Designing a minibinder for a bacterial thioesterase family protein

How do you hold on to a surface where hydrophobic side chains, charged groups and exposed backbone lie side by side? That is the problem at this site on a bacterial thioesterase family protein. Covering nonpolar surface usually pays, but a polar group that gives up its water needs a new partner.

Here is the target: MNFETVNLTIQVRPNDLDSSGHVNNATVVEYLDAGRWSWLKHHNLARGQRIIPVVARLEINYRHEILLGEVKVITKVEEAEKPRYYQVVFQQSVEIFKDGAATIASEARVKVGFIDSKERTIRTLQDFIDDIKTGSELISLTSLHSQ

And here is our starting binder, 94 residues long: MTVKDVIDKLSKKFPDYEITYEIDPERLKELLIAAVDLYLVDKKTGEELTPDTVFVDFKSEEDIANGTLSTEERAERAYNTFEEAIYDVVARHR

Structure prediction before any mutation:
């Protein structure tokens, strides 16, 4: 499956700021999470039923402070030398507009695994995709029969 | 078979590295899925590489405590997910 880079624009609120007037480091992680959900929605993968994605690791560099205004969360899948089956690694960045130019304020690498909560087993990315695809087909058939 | 047995096999596949591990049962405890951290030390340079944390499924809390992989399928899943994590970190350091 070929995945696209997905951008999400977020308006920074006063509630997002710490006492120094900058976005709290933990809130940046929340922006990243929203970016990954936007990526899932864009690819029609946000409706997982049985198999769920779980963050296993997050690495983040905080390069510039973020103030009131607008940020863009950029989310894409990191390519690997060998194909990944059990995990997806997201490369994410939070972009701001500073001094007349787009600047990367934070950048992160986020590893996501997949869990079948009923069978209590780890699963592959393809299993996750297939689970959503099967669920969508069942819902469509149910809607047709109810007509 | 145990997590130790799987790691011993992977040590033979990656002979340039000493591989150790820690099993943390708590994060997905209700699903009998443990977080496993691997630690690699390059035998030649002494460089430490830390693969990303992976998840491993078990039959019971006793199996988590003992590192027991109760079926061939569980051992295979553990091996594959450890191998992926090791390849990923090794590839990034070349």
């Amino acid at each position: 499956m070929n995945f696209e880079t997905v951008n999400l624009t977020i308006q920074v609120r006063p509630n997002d700021l710490d006492s120094s007037g900058h976005v709290n480091n933990a809130t940046v992680v929340e922006y990243l999470d929203a970016g990954r959900w936007s990526w899932l929605k864009h690819h029609n993968l946000a409706r997982g039923q049985r198999i769920i994605p779980v963050v296993a690791r997050l690495e983040i560099n905080y390069r510039h402070e973020i103030l009131l205004g607008e940020v863009k969360v950029i989310t894409k899948v990191e390519e690997a030398e060998k194909p990944r089956y059990y995990q997806v690694v997201f490369q994410q960045s939070v972009e701001i507009f500073k001094d007349g130019a787009a600047t990367i304020a934070s950048e992160a690498r986020v590893k996501v695994g997949f869990i079948d909560s009923k069978e209590r087993t780890i699963r592959t990315l393809q299993d996750f995709i297939d689970d959503i695809k099967t669920g969508s087909e069942l819902i469509s058939l149910t809607s047709l029969h109810s007509q | 078979m145990t997590v130790k047995d799987v790691i011993d096999k992977l040590s033979k596949k990656f002979p340039d590295y000493e591989i150790t591990y820690e099993i943390d049962p708590e994060r997905l405890k209700e699903l009998l899925i443990a977080a496993v951290d691997l630690y690699l030390v390059d035998k030649k340079t002494g460089e430490e590489l830390t693969p990303d944390t992976v998840f491993v499924d078990f039959k019971s809390e006793e199996d988590i405590a003992n590192g027991t992989l109760s079926t061939e399928e569980r051992a295979e899943r553990a091996y594959n997910t450890f191998e992926e994590a090791i390849y990923d970190v090794v590839a990034r350091h070349r």

The binder meets the target's strands and loops with two strands, a loop and a helix. Every structure here is computed, and every effect on binding is a prediction model's judgment of the interface, not a measurement. We compare each mutant with the working design, the best one up to that point.

1. We begin with D52Y/E73A, which outperforms the start in silico and becomes the working design. Binder D52 formed salt bridges with target R57 and R109, but sat near the like-charged E59. Tyrosine instead hydrogen bonds to target Q87, while binder P51 gains a backbone hydrogen bond to target R57. Binder position 73 makes no steady contact, though we cannot separate the two swaps.

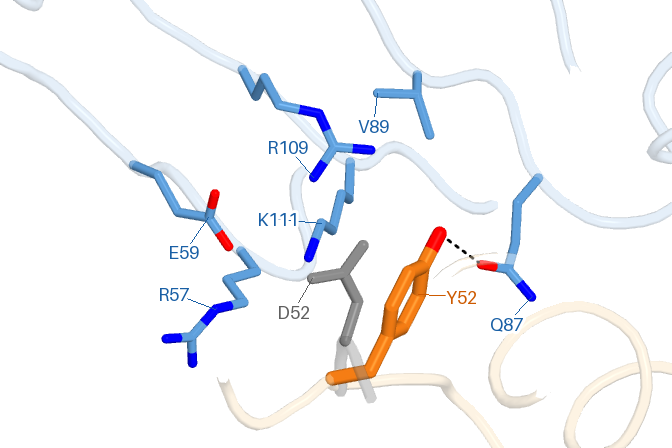
D52Y, with the old side chain gray, the new one orange, and target residues including R57, Q87 and K111 blue. The close-ups each come from a single predicted structure, whose polar contacts are dashed; a bond that most other predictions lack is treated as absent in the text.

2. P51D/Y52D/T81H is a better predicted binder, and all three swaps carry forward. Binder D51 keeps the backbone bond to target R57 and adds a salt bridge, while the restored D52 pairs with target K111. Histidine loses threonine's contacts with target Q87 and I122. Plausibly, matching two acids to two basic residues outweighs that loss.

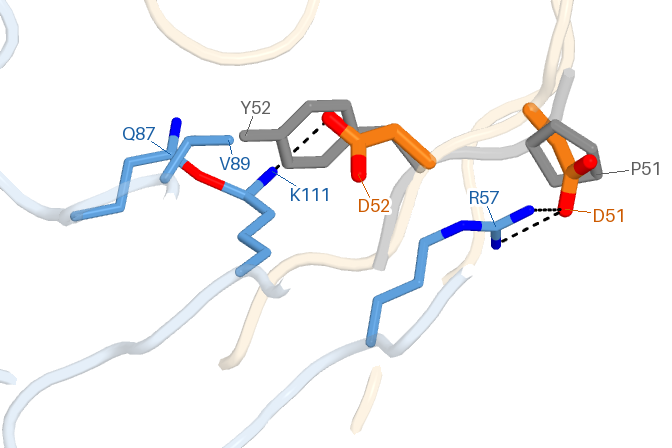
Y52D and P51D beside target R57, Q87 and K111.

3. T50N leaves predicted affinity about the same, so we keep threonine. This loop residue only grazes target R57 and E59, and asparagine makes no lasting contact. Binder D51 loses its backbone bond to target R57, apparently at little cost.

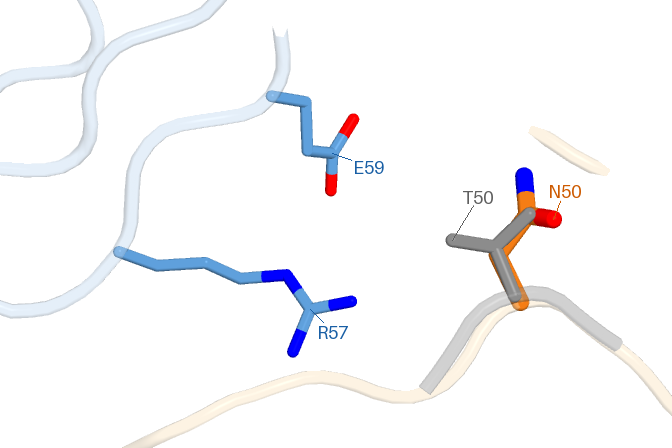
T50N with target R57 and E59.

4. E30Y/D51S/R74H underperforms in silico and is set aside. Serine still hydrogen bonds to target R57, but the salt bridge and backbone bond go. Binder positions 30 and 74 only brushed target R120 to begin with, so the missing charge at 51 is the likeliest cause.

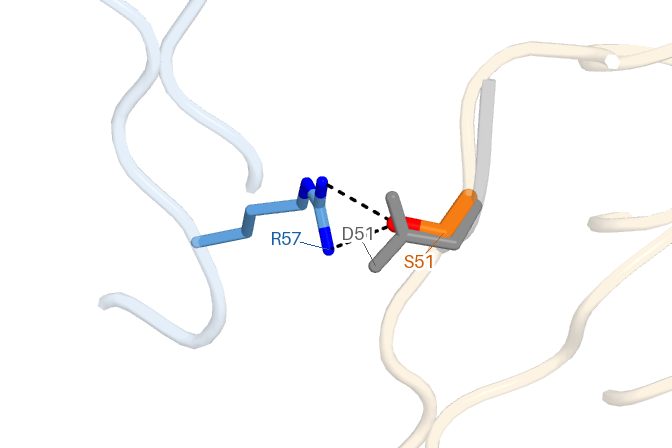
D51S next to target R57.

5. With R27M/E84Q, predicted affinity is far lower. Binder E84 hydrogen bonded to the backbone of target Y85, Y86 and Q87, an arrangement that suits a carboxylate, whose two oxygens both accept bonds from backbone NH groups. Glutamine, although similar in size, makes none of these. Methionine also drops the bond from binder R27 to the backbone of target V55, so either swap could be responsible.

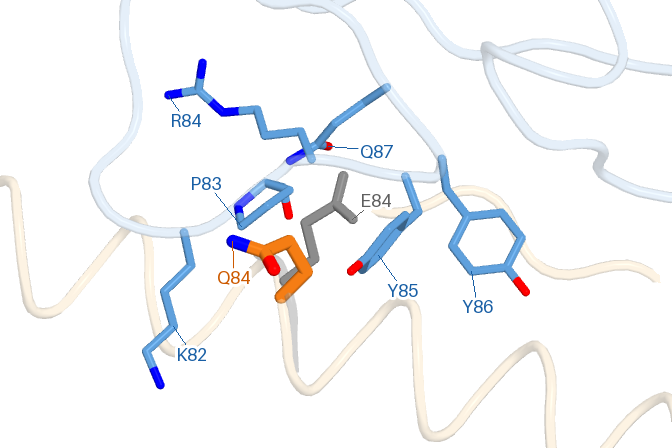
E84Q at the target loop from K82 to Q87.

6. T53W/N80L is computed to be unfavorable. Binder T53 hydrogen bonded to target R57 and, through backbone, to K111; tryptophan trades these for packing on target A56. Binder position 80 rests on target Y86 either way. A bulky ring may fit poorly in this polar stretch of strand.

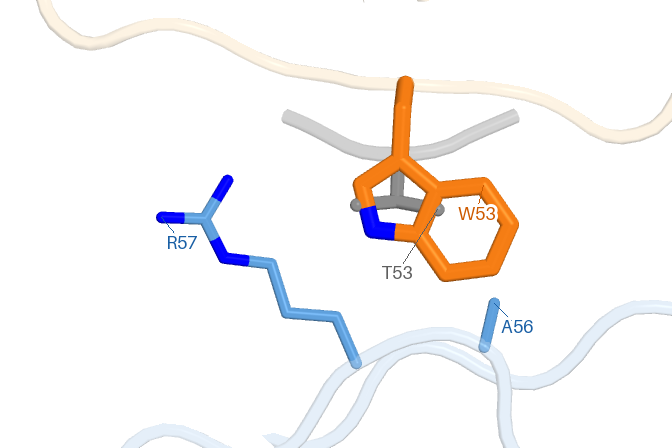
T53W with target A56 and R57.

7. H81T is expected to be a stronger binder, and it becomes the working design. Histidine touched only target Y86, whereas the restored threonine also packs against target I122 and hydrogen bonds to Q87. This swap stands alone, so it earns the credit, probably because a compact side chain fits better among those residues.

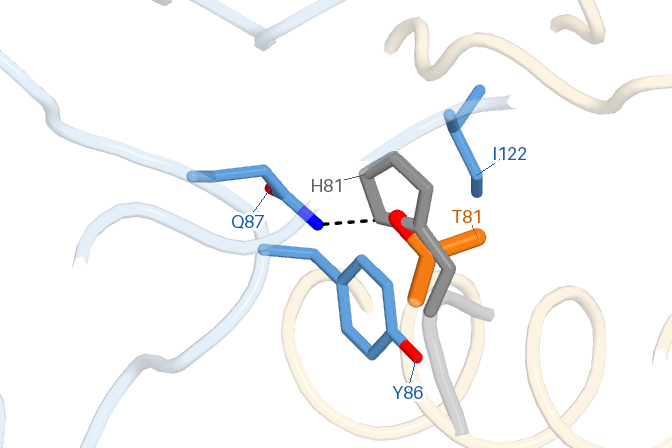
H81T among target Y86, Q87 and I122.

8. R27V/D52W is a far poorer predicted binder. Valine cannot replace arginine's bond to the backbone of target V55. Tryptophan finds target Q87 and lies against R109 and K111, but gives up the K111 salt bridge. The new contacts apparently do not make up for the two losses.

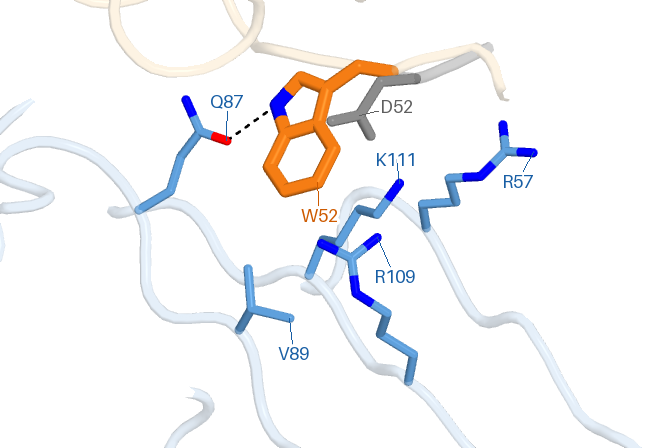
D52W with target Q87, R109 and K111.

9. Predicted affinity is lower for R27V/Y87Q/R92E. The bond to target V55 disappears again, and binder position 92 loses its salt bridge with target E59. Glutamine still touches target K82, as tyrosine did. Removing either binder arginine could explain the drop.

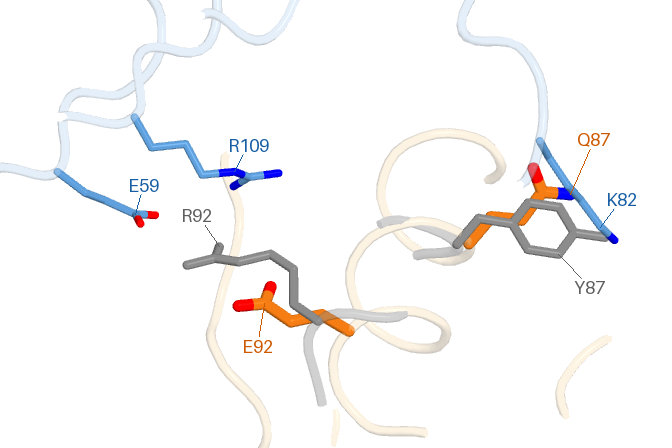
R92E and Y87Q with target E59, K82 and R109.

10. N80L/T81L/R92D underperforms by a wide margin in silico. Both leucines preserve the earlier packing, but binder position 81 loses its hydrogen bonds to target Q87. Binder position 92 switches salt bridge partners, from target E59 to R109. With these polar contacts changing together, we cannot assign the loss to one swap.

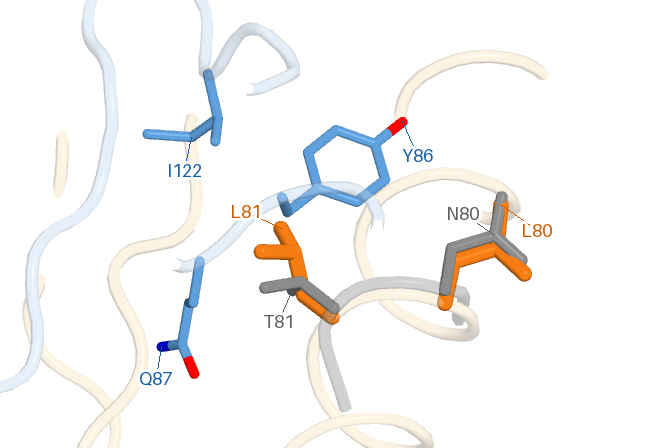
T81L and N80L beside target Y86, Q87 and I122.

11. R27F/T50H/D52E is expected to be a weaker binder. Phenylalanine leans on target V54 in place of the bond to V55, and histidine finds no steady partner. The longer acid reaches both target R109 and K111, but also approaches E59. That repulsion, or the missing V55 bond, may cancel the extra salt bridge.

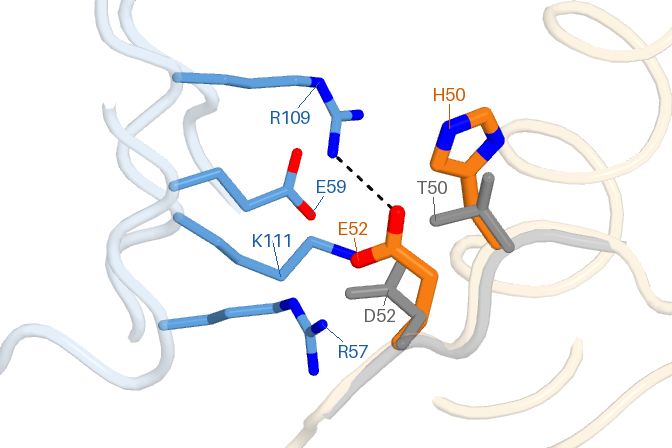
D52E and T50H with target R57, E59, R109 and K111.

12. L31F is computed to be roughly neutral, and leucine stays. Leucine touched target S117, and the ring adds I115 and R120. However, binder L28 and F55 lose contact with target I115, and binder I33 with target R120, so packing seems to be merely redistributed.

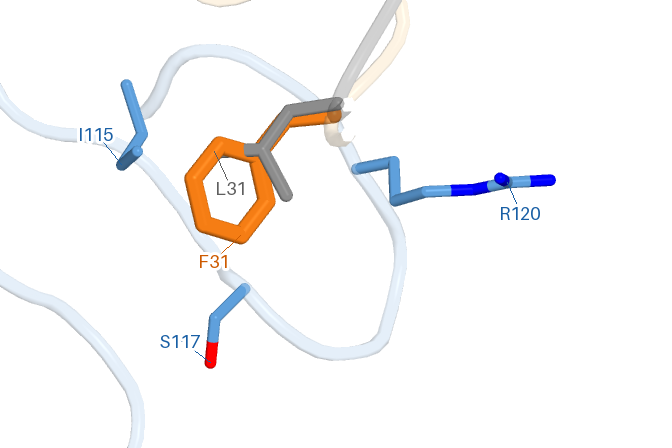
L31F near target I115, S117 and R120.

13. For F55W/E84T, predicted affinity is much lower. Tryptophan retains phenylalanine's hydrophobic partners and adds target G113. Threonine, short and uncharged, loses all of glutamate's hydrogen bonds to the target loop. That points toward binder position 84, although the larger ring may carry its own cost.

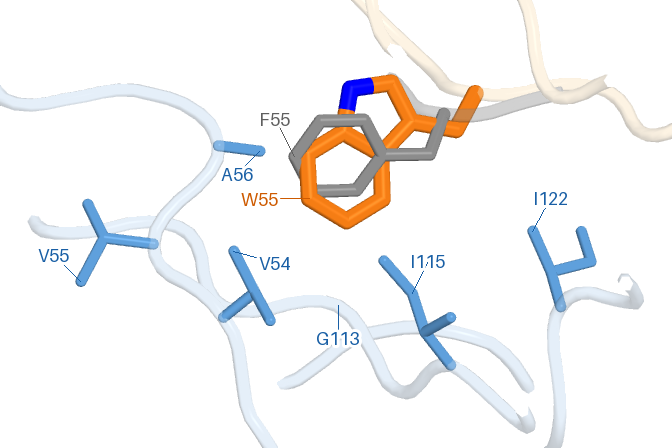
F55W with target V54, V55, A56, G113 and I115.

14. E84D/R92L is a poorer predicted binder. Aspartate holds the backbone of target Y85 and Y86 but, being a carbon shorter, no longer bonds to Q87. Leucine removes the salt bridge with target E59. The drop is milder than in the mutants carrying E84Q or E84T, which suggests that keeping the carboxylate preserves part of the interaction.

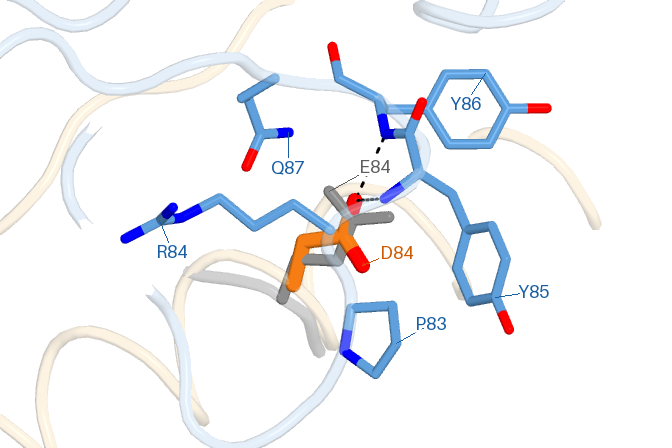
E84D at the target loop from P83 to Q87.

15. D51P/F55V/D57V is computed to be strongly unfavorable. Proline forfeits the salt bridge with target R57. The smaller valine at binder position 55 loses contact with target V55, and valine at binder position 57 cannot make aspartate's bond to the backbone of target I122. All three may contribute.

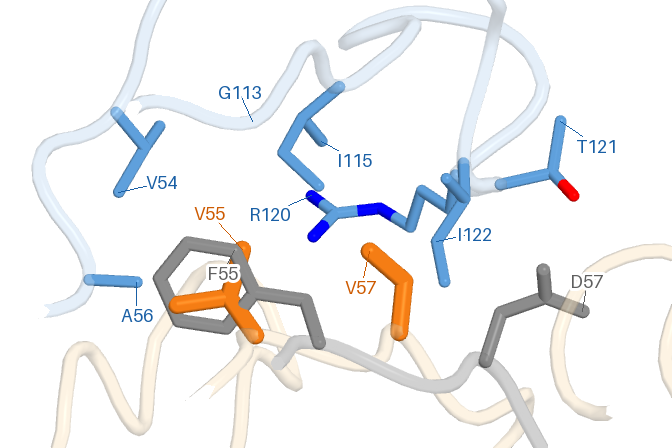
F55V and D57V with target V54, A56, I115, T121 and I122.

16. V41K/T71S/T81I performs about the same in silico and is not adopted. Binder positions 41 and 71 have no steady target contact. Isoleucine keeps the packing on target Y86 and I122 but loses the bonds to Q87. Perhaps, then, the beta-branched shape it shares with threonine matters more than those hydrogen bonds.

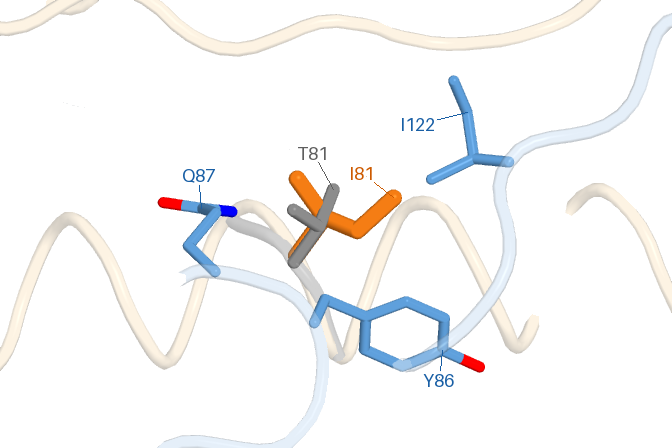
T81I among target Y86, Q87 and I122.

17. L31K/E84W is expected to be a much weaker binder. Lysine shifts the contact at binder position 31 from target S117 to I115. Tryptophan touches only target R84 and makes no hydrogen bonds to the loop. Once more, a large predicted loss accompanies removal of that carboxylate.

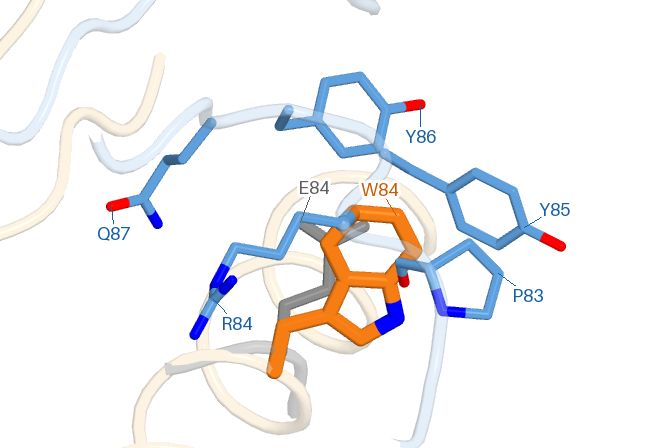
E84W beside target R84, Y85, Y86 and Q87.

The best of the series is mutant 7, a far better predicted binder than the start, with a confidently modelled interface: MTVKDVIDKLSKKFPDYEITYEIDPERLKELLIAAVDLYLVDKKTGEELTDDTVFVDFKSEEDIANGTLSTEARAERAYNTFEEAIYDVVARHR

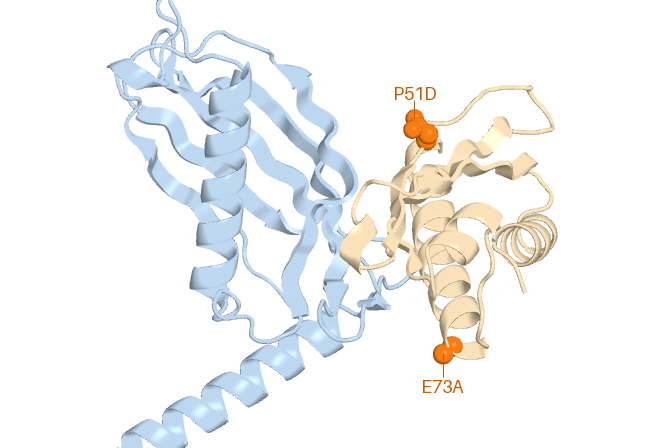
The final complex, with the target pale blue, the binder pale orange, and side chains that differ from the start as orange spheres.

Because binder positions 52 and 81 return to their starting residues, the net change is just P51D/E73A. The added salt bridge to target R57 is the most visible explanation, but neither swap is tested alone.

So what does this target want? The predictions favor side chains that satisfy its exposed backbone: glutamate at binder position 84 for target Y85 to Q87, arginine at binder 27 for target V55, and aspartate at binder 57 for target I122. They favor matched charges, with binder D51 and D52 facing target R57 and K111, and binder R92 facing target E59. For packing, they favor binder F55 on the hydrophobic patch around target V54 and I115, and threonine or isoleucine at binder 81 against target Y86 and I122.

Most of these preferences are inferred from combined swaps. With that caution, the predictions argue against histidine at binder 81, against shortening or neutralizing binder E84, and against trading the polar contacts of binder R27 and T53 for hydrophobic ones.